Engineer: A loop histidine stands out at this site, beside a sheet of aromatic and charged side chains. The target is a DUF3788 family protein.

Target sequence: MKSEDPTKLITGLINFIRFAYSPEEKTKESKEGEKTIFFRKGGKSLCYIETKNGVYTVTVVIGASLNEKVQQADISLKAKDIFKKAKQFHDGKWLFFEIKTNRDIDDVKSLLAIKRPLRKK

Starting minibinder: QRLSAEDDREFERLRARFRRAVAKLGIDVAEFEEELDDSDRLAEAYMAARLRLSSDDRERFTRDFLFPQ

Structure prediction before any mutation:
Amino acid sequence: MKSEDPTKLITGLINFIRFAYSPEEKTKESKEGEKTIFFRKGGKSLCYIETKNGVYTVTVVIGASLNEKVQQADISLKAKDIFKKAKQFHDGKWLFFEIKTNRDIDDVKSLLAIKRPLRKK
Amino acid sequence: QRLSAEDDREFERLRARFRRAVAKLGIDVAEFEEELDDSDRLAEAYMAARLRLSSDDRERFTRDFLFPQ
Repeated sequence: MKSEDPTKLITGLINFIRFAYSPEEKTKESKEGEKTIFFRKGGKSLCYIETKNGVYTVTVVIGASLNEKVQQADISLKAKDIFKKAKQFHDGKWLFFEIKTNRDIDDVKSLLAIKRPLRKK
Repeated sequence: QRLSAEDDREFERLRARFRRAVAKLGIDVAEFEEELDDSDRLAEAYMAARLRLSSDDRERFTRDFLFPQ
């Protein structure tokens, strides 16, 4: 692991999401300057990124039709445990990832690709 | 997007729970009307409500909404 700075990690993730998906974005901010970025594409959520005091949390909603793909995905044991323990709601499981390492970013990217596959030629 | 009947009933219950939880903390539920009209945006409403709250209220709101008795 070469960089474990959460601010650098999340900045890289945001840049990746913008480049790969060209998503719709909305940002809301608290009085205290906390921010949440809402990424959507084609009217569907991609993920939400919360920022508080240098702590970054990414929320990914995984619909039930994708459960098997997530179970078979090459993601960390931490990410699989989050998925296993997540509660099922009407629109899927709401997964919450605190970003601490490059592996956390890789896991989030893998889940986004399951939700919305990237077209590459 | 159209939900199954079971999922639609679950959304209705969750929406009502969201309304009660934000009202309990003094937030005007009308702030979330757009999100609450779309079953795919309830998580968005949840995240938006968290931004309105102090850390203590946020923890209580999260517990009451996600992990009710």

Analyst: Every structure and binding effect here is a model's prediction, with no measurement behind it.

Engineer: Can I order D7Y+F11Y+I27V+M47G without worrying about losing binding?

Analyst: Yes, binding is predicted to improve. In helix 3, Met47 lies against the target's Phe38, Tyr48 and Glu50. With glycine there, the binder's backbone at 43 and 47 hydrogen-bonds to that tyrosine, suggesting a closer fit. Tyr7 meets target His90 more fully than Asp7, Tyr11 keeps its predecessor's contact there, and Val27 stays off the interface. No mutation earns sole credit, and all four enter the working design.

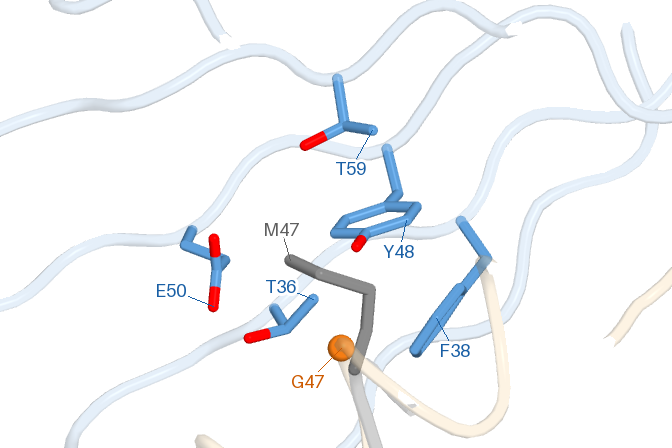
M47G near target Phe38, Tyr48 and Glu50, with the old side chain gray, the new one orange and target residues blue. These views use one predicted model apiece and draw its polar contacts as dashes; the description keeps to bonds found in a majority of the models.

Engineer: If we make L14Q+E34H+S39N+A48M, do we lose affinity?

Analyst: Yes, predicted affinity falls. His34 loses the salt bridge that binder Glu34 makes to target Lys26, and Gln14 puts a polar group against target Phe89. Asn39 keeps the backbone bond to target His90, while Met48 adds contact with target Lys28 and Phe38, apparently without compensating. Only improvements are carried forward.

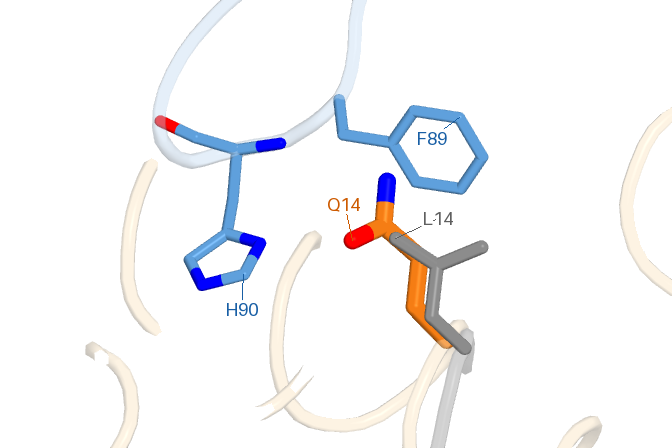
L14Q beside target Phe89 and His90.

Engineer: What happens to affinity when E44D+L51I is introduced?

Analyst: Predicted affinity holds about steady. Asp44, shorter but still acidic, keeps the salt bridge to target Arg40 and the hydrogen bond to target Ser45. Ile51 adds target Thr36 to leucine's contacts, but both backbone bonds to target Tyr48 disappear. The working design stays.

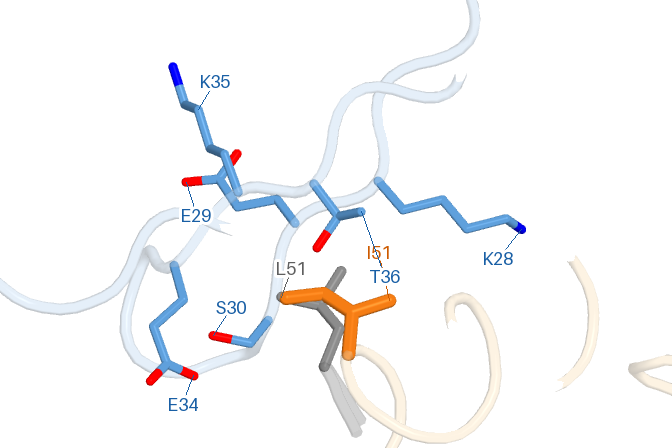
L51I among target Lys28, Glu34 and Thr36.

Engineer: Can I order L42Y+R50S+R58K+F67A without risking binding?

Analyst: No, predicted binding drops sharply. The variant cannot be placed reliably, so only the old contacts offer clues. Leu42 sits against target His90 and Trp94, where tyrosine may be too bulky. Arg50 and Arg58 pair with target Glu50 and Glu34, and Phe67 rests on target Lys87.

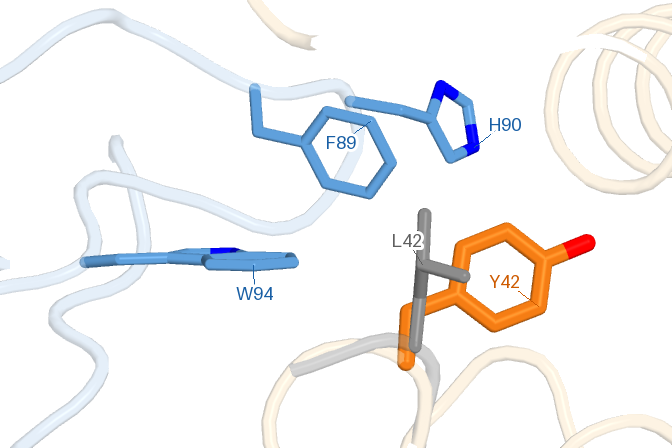
L42Y near target Phe89, His90 and Trp94.

Engineer: If we make Y7E+E35Y+E44Q+E59D, do we lose affinity?

Analyst: Yes, modelled affinity falls steeply. Gln44 still hydrogen-bonds to target Arg40 but lacks the charge for a salt bridge, and Tyr35 gives up the bridge to target Lys28. Glu7 only grazes target His90, while Asp59 stays off the interface. The lost charge pairs are plausible causes.

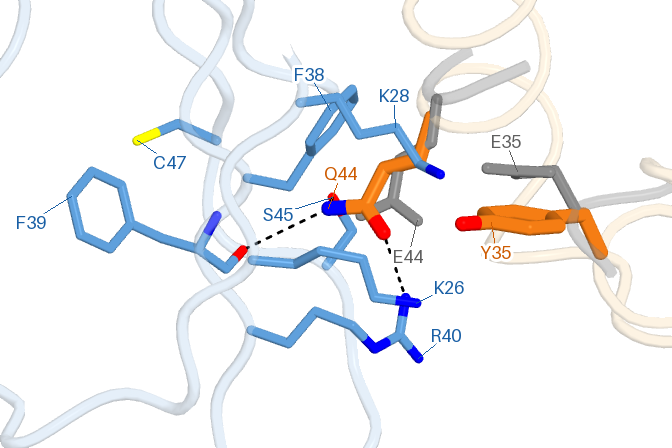
E44Q+E35Y with target Lys28, Phe38 and Arg40.

Engineer: What happens to affinity with S39P+R58Q?

Analyst: It is predicted to fall. Pro39 preserves the backbone bond to target His90. Neutral Gln58 stays against target Lys52 but loses the salt bridge to target Glu34, which may outweigh removing a positive charge near that lysine.

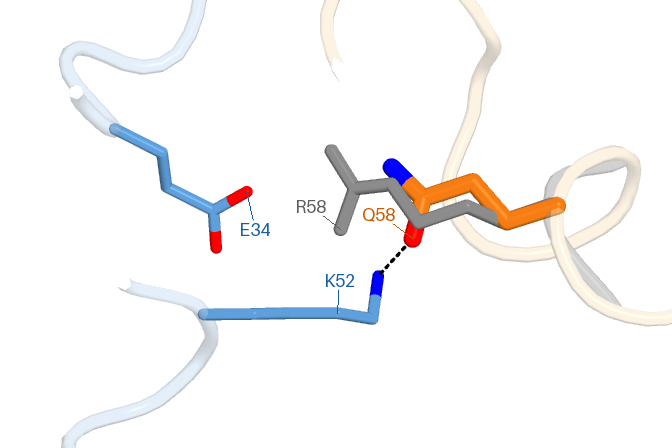
R58Q beside target Glu34 and Lys52.

Engineer: Can I order D40I+R41T+A43F+R50T and keep binding?

Analyst: No, expect a large loss. Ile40 and Thr50 forfeit salt bridges to target Lys44 and Glu50, and Thr41 makes no lasting contact. Phe43 touches more of the sheet than alanine, including target Thr59 and Val61, but more contact need not mean a better fit.

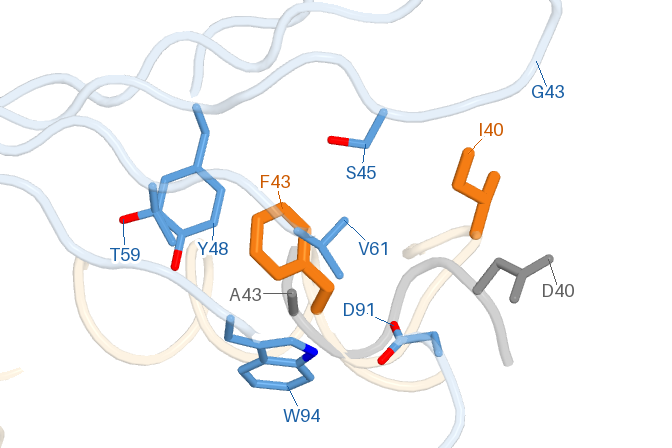
A43F+D40I near target Tyr48, Val61, Asp91 and Trp94.

Engineer: If we make A48V+L66V, do we lose affinity?

Analyst: Yes, computed affinity falls a long way. Leu66 reaches target Phe89 and Phe96, whereas the shorter Val66 misses the latter. Val48 presses more fully on target Lys28 and Phe38 than alanine does. Valine also suits helices less well than either original residue, which may contribute.

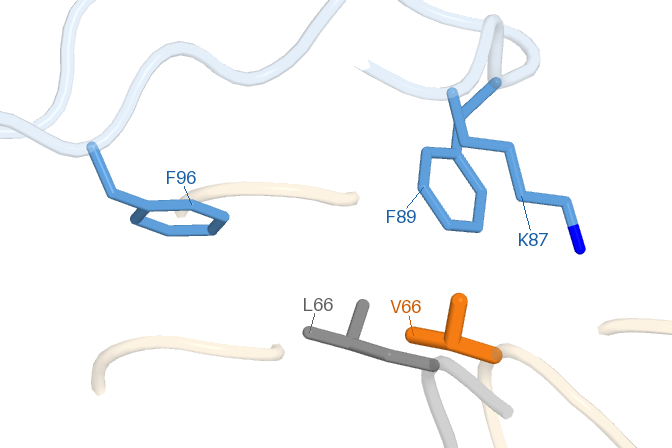
L66V with target Lys87, Phe89 and Phe96.

Engineer: What does A43P+E44Y do to affinity?

Analyst: Predicted affinity plunges, and the bound arrangement is uncertain. Proline could disturb helix 3 where Ala43 bonds to target Tyr48, and tyrosine cannot reproduce Glu44's charge pairing with target Arg40.

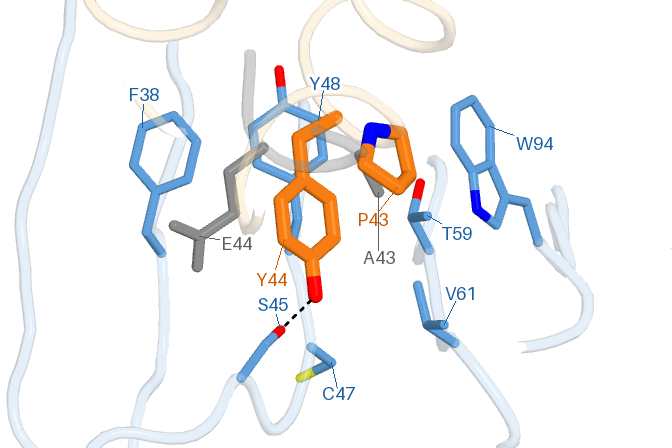
E44Y+A43P near target Phe38, Tyr48 and Trp94.

Engineer: Is E35F+R41E safe to order?

Analyst: No, binding is predicted to weaken greatly. Phe35 touches target Lys28 without the former salt bridge. Glu41 escapes arginine's like-charge neighbor, target Arg40, only to approach target Asp91, perhaps trading one repulsion for another. Binder Asp40 also loses its bridge to target Lys44.

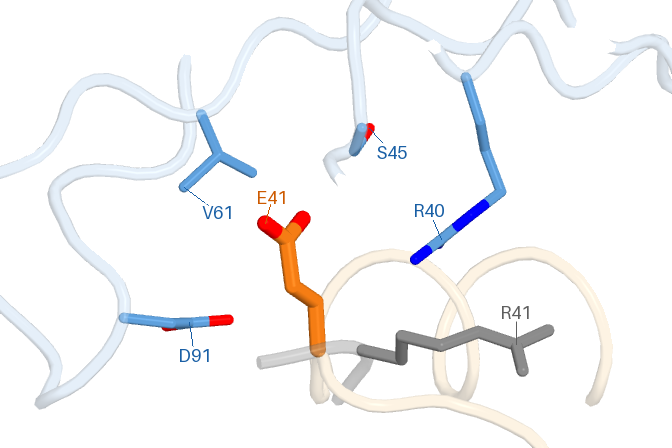
R41E with target Arg40, Ser45 and Asp91.

Engineer: If we make R50H+L51T, do we lose affinity?

Analyst: Yes, the predicted loss is severe, with no dependable placement. Histidine, shorter and mostly neutral, probably cannot sustain Arg50's bridge to target Glu50. Threonine offers less nonpolar surface where Leu51 lies across target Lys28, Ser30 and Glu34.

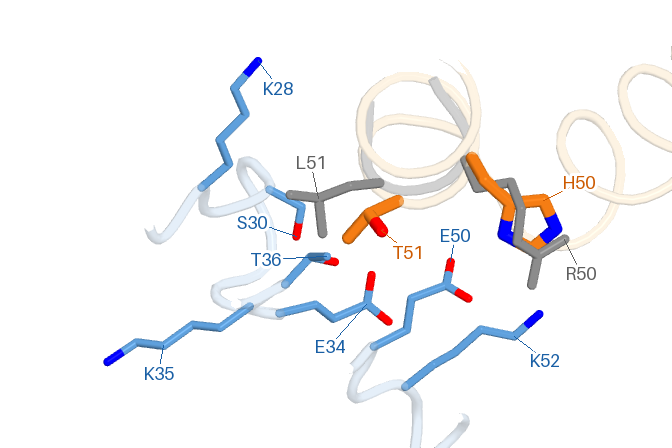
L51T+R50H laid onto the earlier design's pose, near target Lys28, Glu34 and Glu50.

Engineer: What happens to affinity when Y7R+L51I is introduced?

Analyst: Predicted affinity rises. Arg7 keeps tyrosine's contact with target His90, and Ile51 again adds target Thr36. Binder Glu44 and Arg50 nestle against their partners, target Arg40 and Glu50, though Gly47 loses its backbone bond. L51I brings no gain alongside E44D, so the credit is unresolved. Both mutations from this step join the working design.

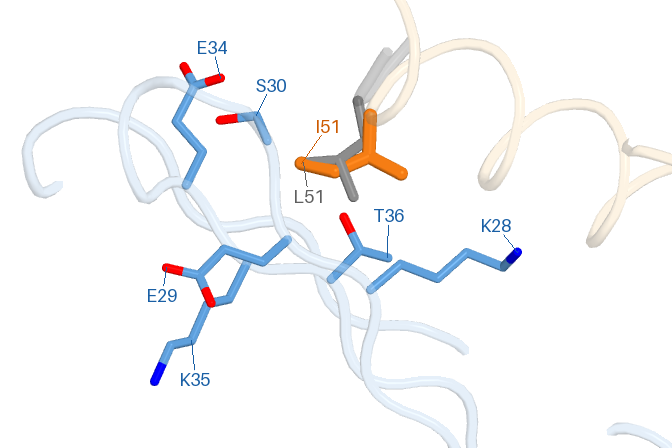
L51I beside target Lys28, Ser30, Glu34 and Thr36.

Engineer: Can I order R7D+V22A+G47M+I51L without losing binding?

Analyst: No, modelled binding drops heavily. Asp7 only skims target His90, Leu51 loses target Glu29 and Lys35, and position 22 remains off the interface. Met47 gains side-chain contacts, but Ala43's backbone bond to target Tyr48 goes, consistent with methionine holding the helix away.

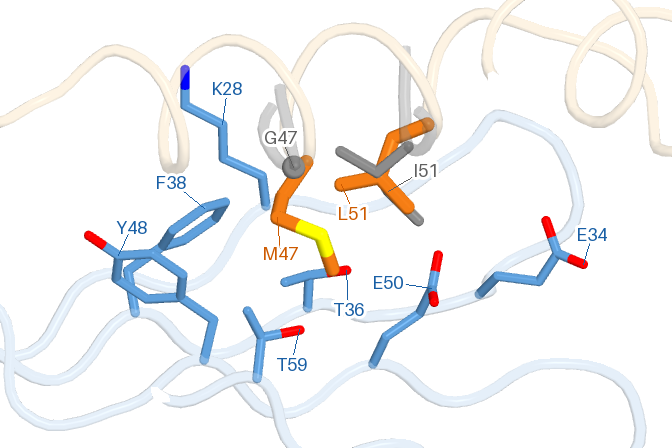
I51L+G47M with target Lys28, Thr36, Phe38 and Tyr48.

Engineer: Does L42Y+A48I+R58E+L66Y cost us affinity?

Analyst: Yes, a large drop is predicted, and no trustworthy complex emerges. Tyrosines may crowd target Trp94, which both leucines touch. Isoleucine adds bulk where Ala48 meets target Lys28, and Glu58 reverses the charge facing target Glu34.

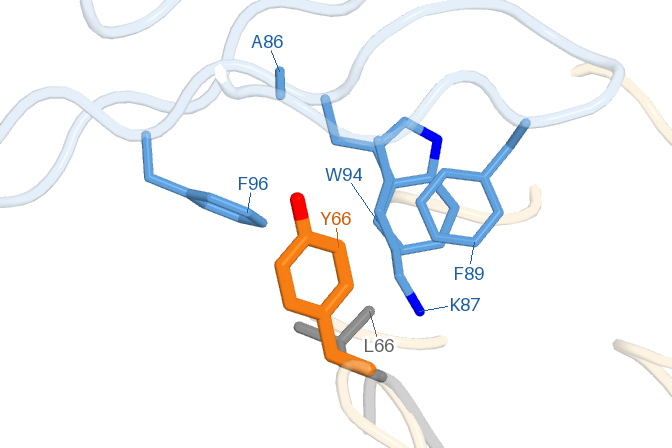
L66Y near target Phe89, Trp94 and Phe96.

Engineer: What happens to affinity with L14P+Y46K+S55A+R58L?

Analyst: It is expected to fall sharply, with the new contacts unresolved. Proline may break helix 1, lysine removes Tyr46's ring from target Trp94 and Phe96, and Leu58 cannot form a salt bridge to target Glu34. Ser55 has little contact to lose.

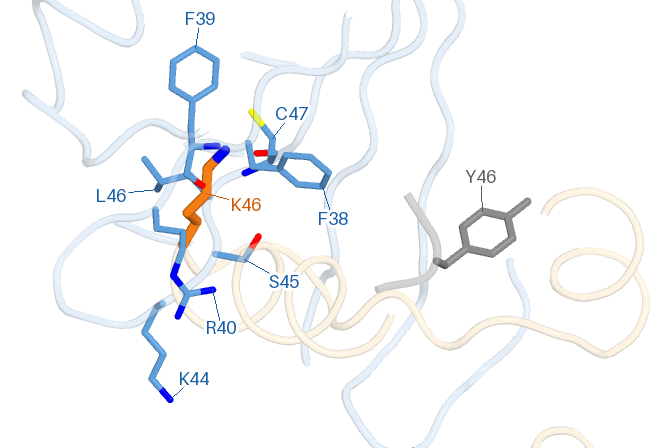
Y46K laid onto the earlier design's pose, with target Phe38, Arg40 and Ser45.

Engineer: Can I order E44N+Y46V without worry?

Analyst: No, predicted binding is far weaker, and the binder's position is unclear. Asn44 lacks the charge that pairs with target Arg40, and Val46 is probably too small to cover target Trp94 and Phe96 as tyrosine does.

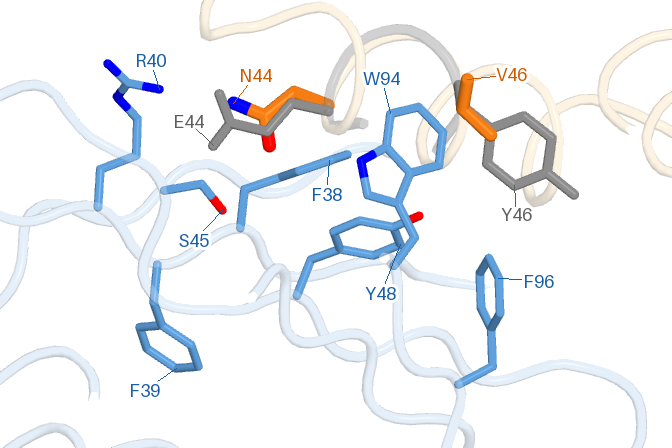
E44N+Y46V near target Arg40, Trp94 and Phe96.

Engineer: If we make R41S+R58E, do we lose affinity?

Analyst: Yes, computed affinity falls steeply. Both mutations relieve like-charge pairings: Ser41 hydrogen-bonds to target Arg40, and Glu58 bridges to target Lys52. However, target Glu34 loses its salt bridge and its contact with binder Ile51. The contacts do not fully explain so large a drop.

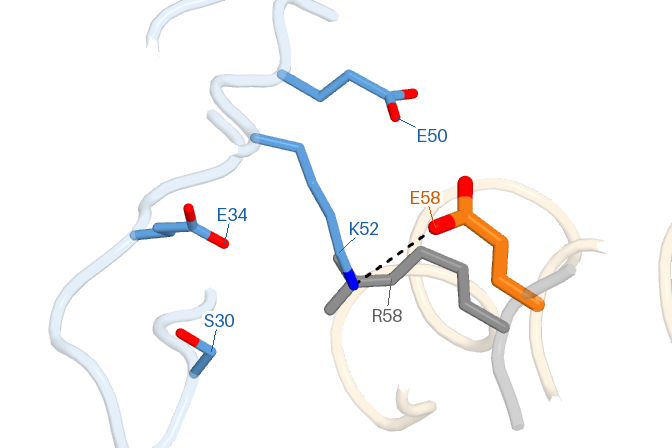
R58E among target Glu34, Glu50 and Lys52.

Engineer: How does affinity respond to L14R+R52K+R58Q+F67Y?

Analyst: It falls greatly in the prediction. Arg14 gains a salt bridge to target Asp91 but leaves target His90, as do binder Ser39 and Leu42. Gln58 loses the bridge to target Glu34, and neither Lys52 nor Tyr67 holds a contact. The new bridge seems a poor trade.

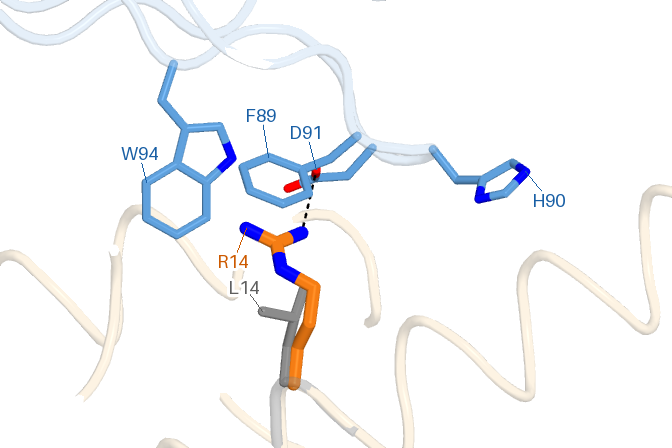
L14R with target Phe89, His90, Asp91 and Trp94.

Engineer: Can I order L14Q+E44W and keep binding?

Analyst: No, expect much weaker binding. Trp44 touches target Phe38 and Arg40 without glutamate's salt bridge, and Ala43 loses its bond to target Tyr48. Gln14 again swaps leucine's nonpolar contact with target His90 for a hydrogen bond. Either mutation could contribute.

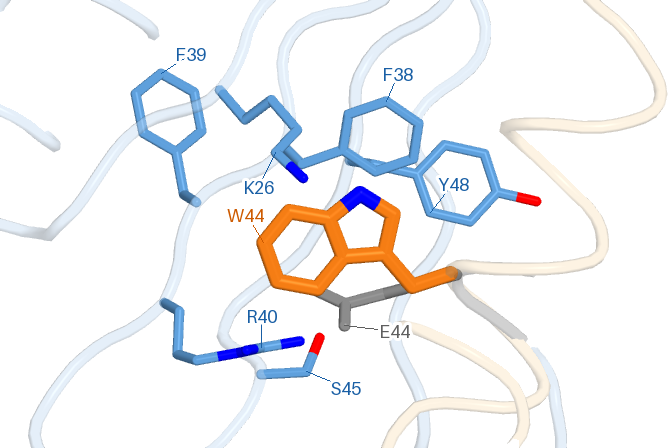
E44W near target Phe38, Arg40 and Tyr48.

Engineer: Which design comes out best?

Analyst: The working design, carrying D7R+F11Y+I27V+M47G+L51I relative to the start. It is predicted to bind better, with a confidently modelled interface.

Final sequence: QRLSAERDREYERLRARFRRAVAKLGVDVAEFEEELDDSDRLAEAYGAARIRLSSDDRERFTRDFLFPQ

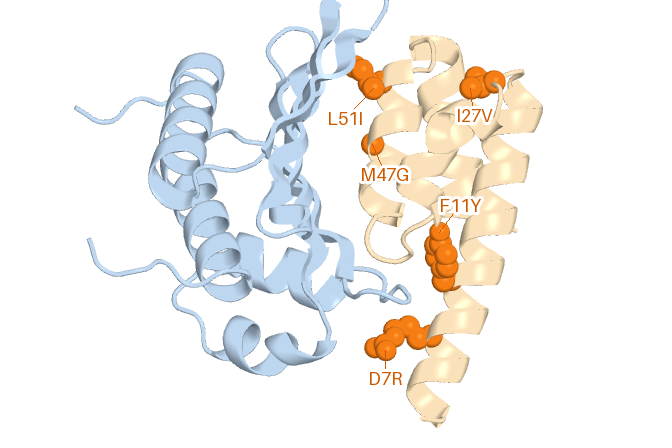
The final complex, with the target pale blue, the binder pale orange and side chains that differ from the start as orange spheres.

Engineer: What does this target want from a binder?

Analyst: Every step combines mutations, so single-position preferences are inferences. The predictions favor a close-lying helix 3, with small residues at 43, 47 and 48 and an aliphatic one such as isoleucine at 51. They favor binder Leu14, Leu42, Tyr46 and Leu66 covering the target's Phe89, His90, Trp94 and Phe96, with binder Arg7 and Tyr11 also against the histidine. They favor an acid at 44 for target Arg40, and arginines at 50 and 58 for target Glu50 and Glu34. They argue against removing those charges, enlarging the small positions, or changing the size or polarity of the leucines and Tyr46 that cover the aromatic patch.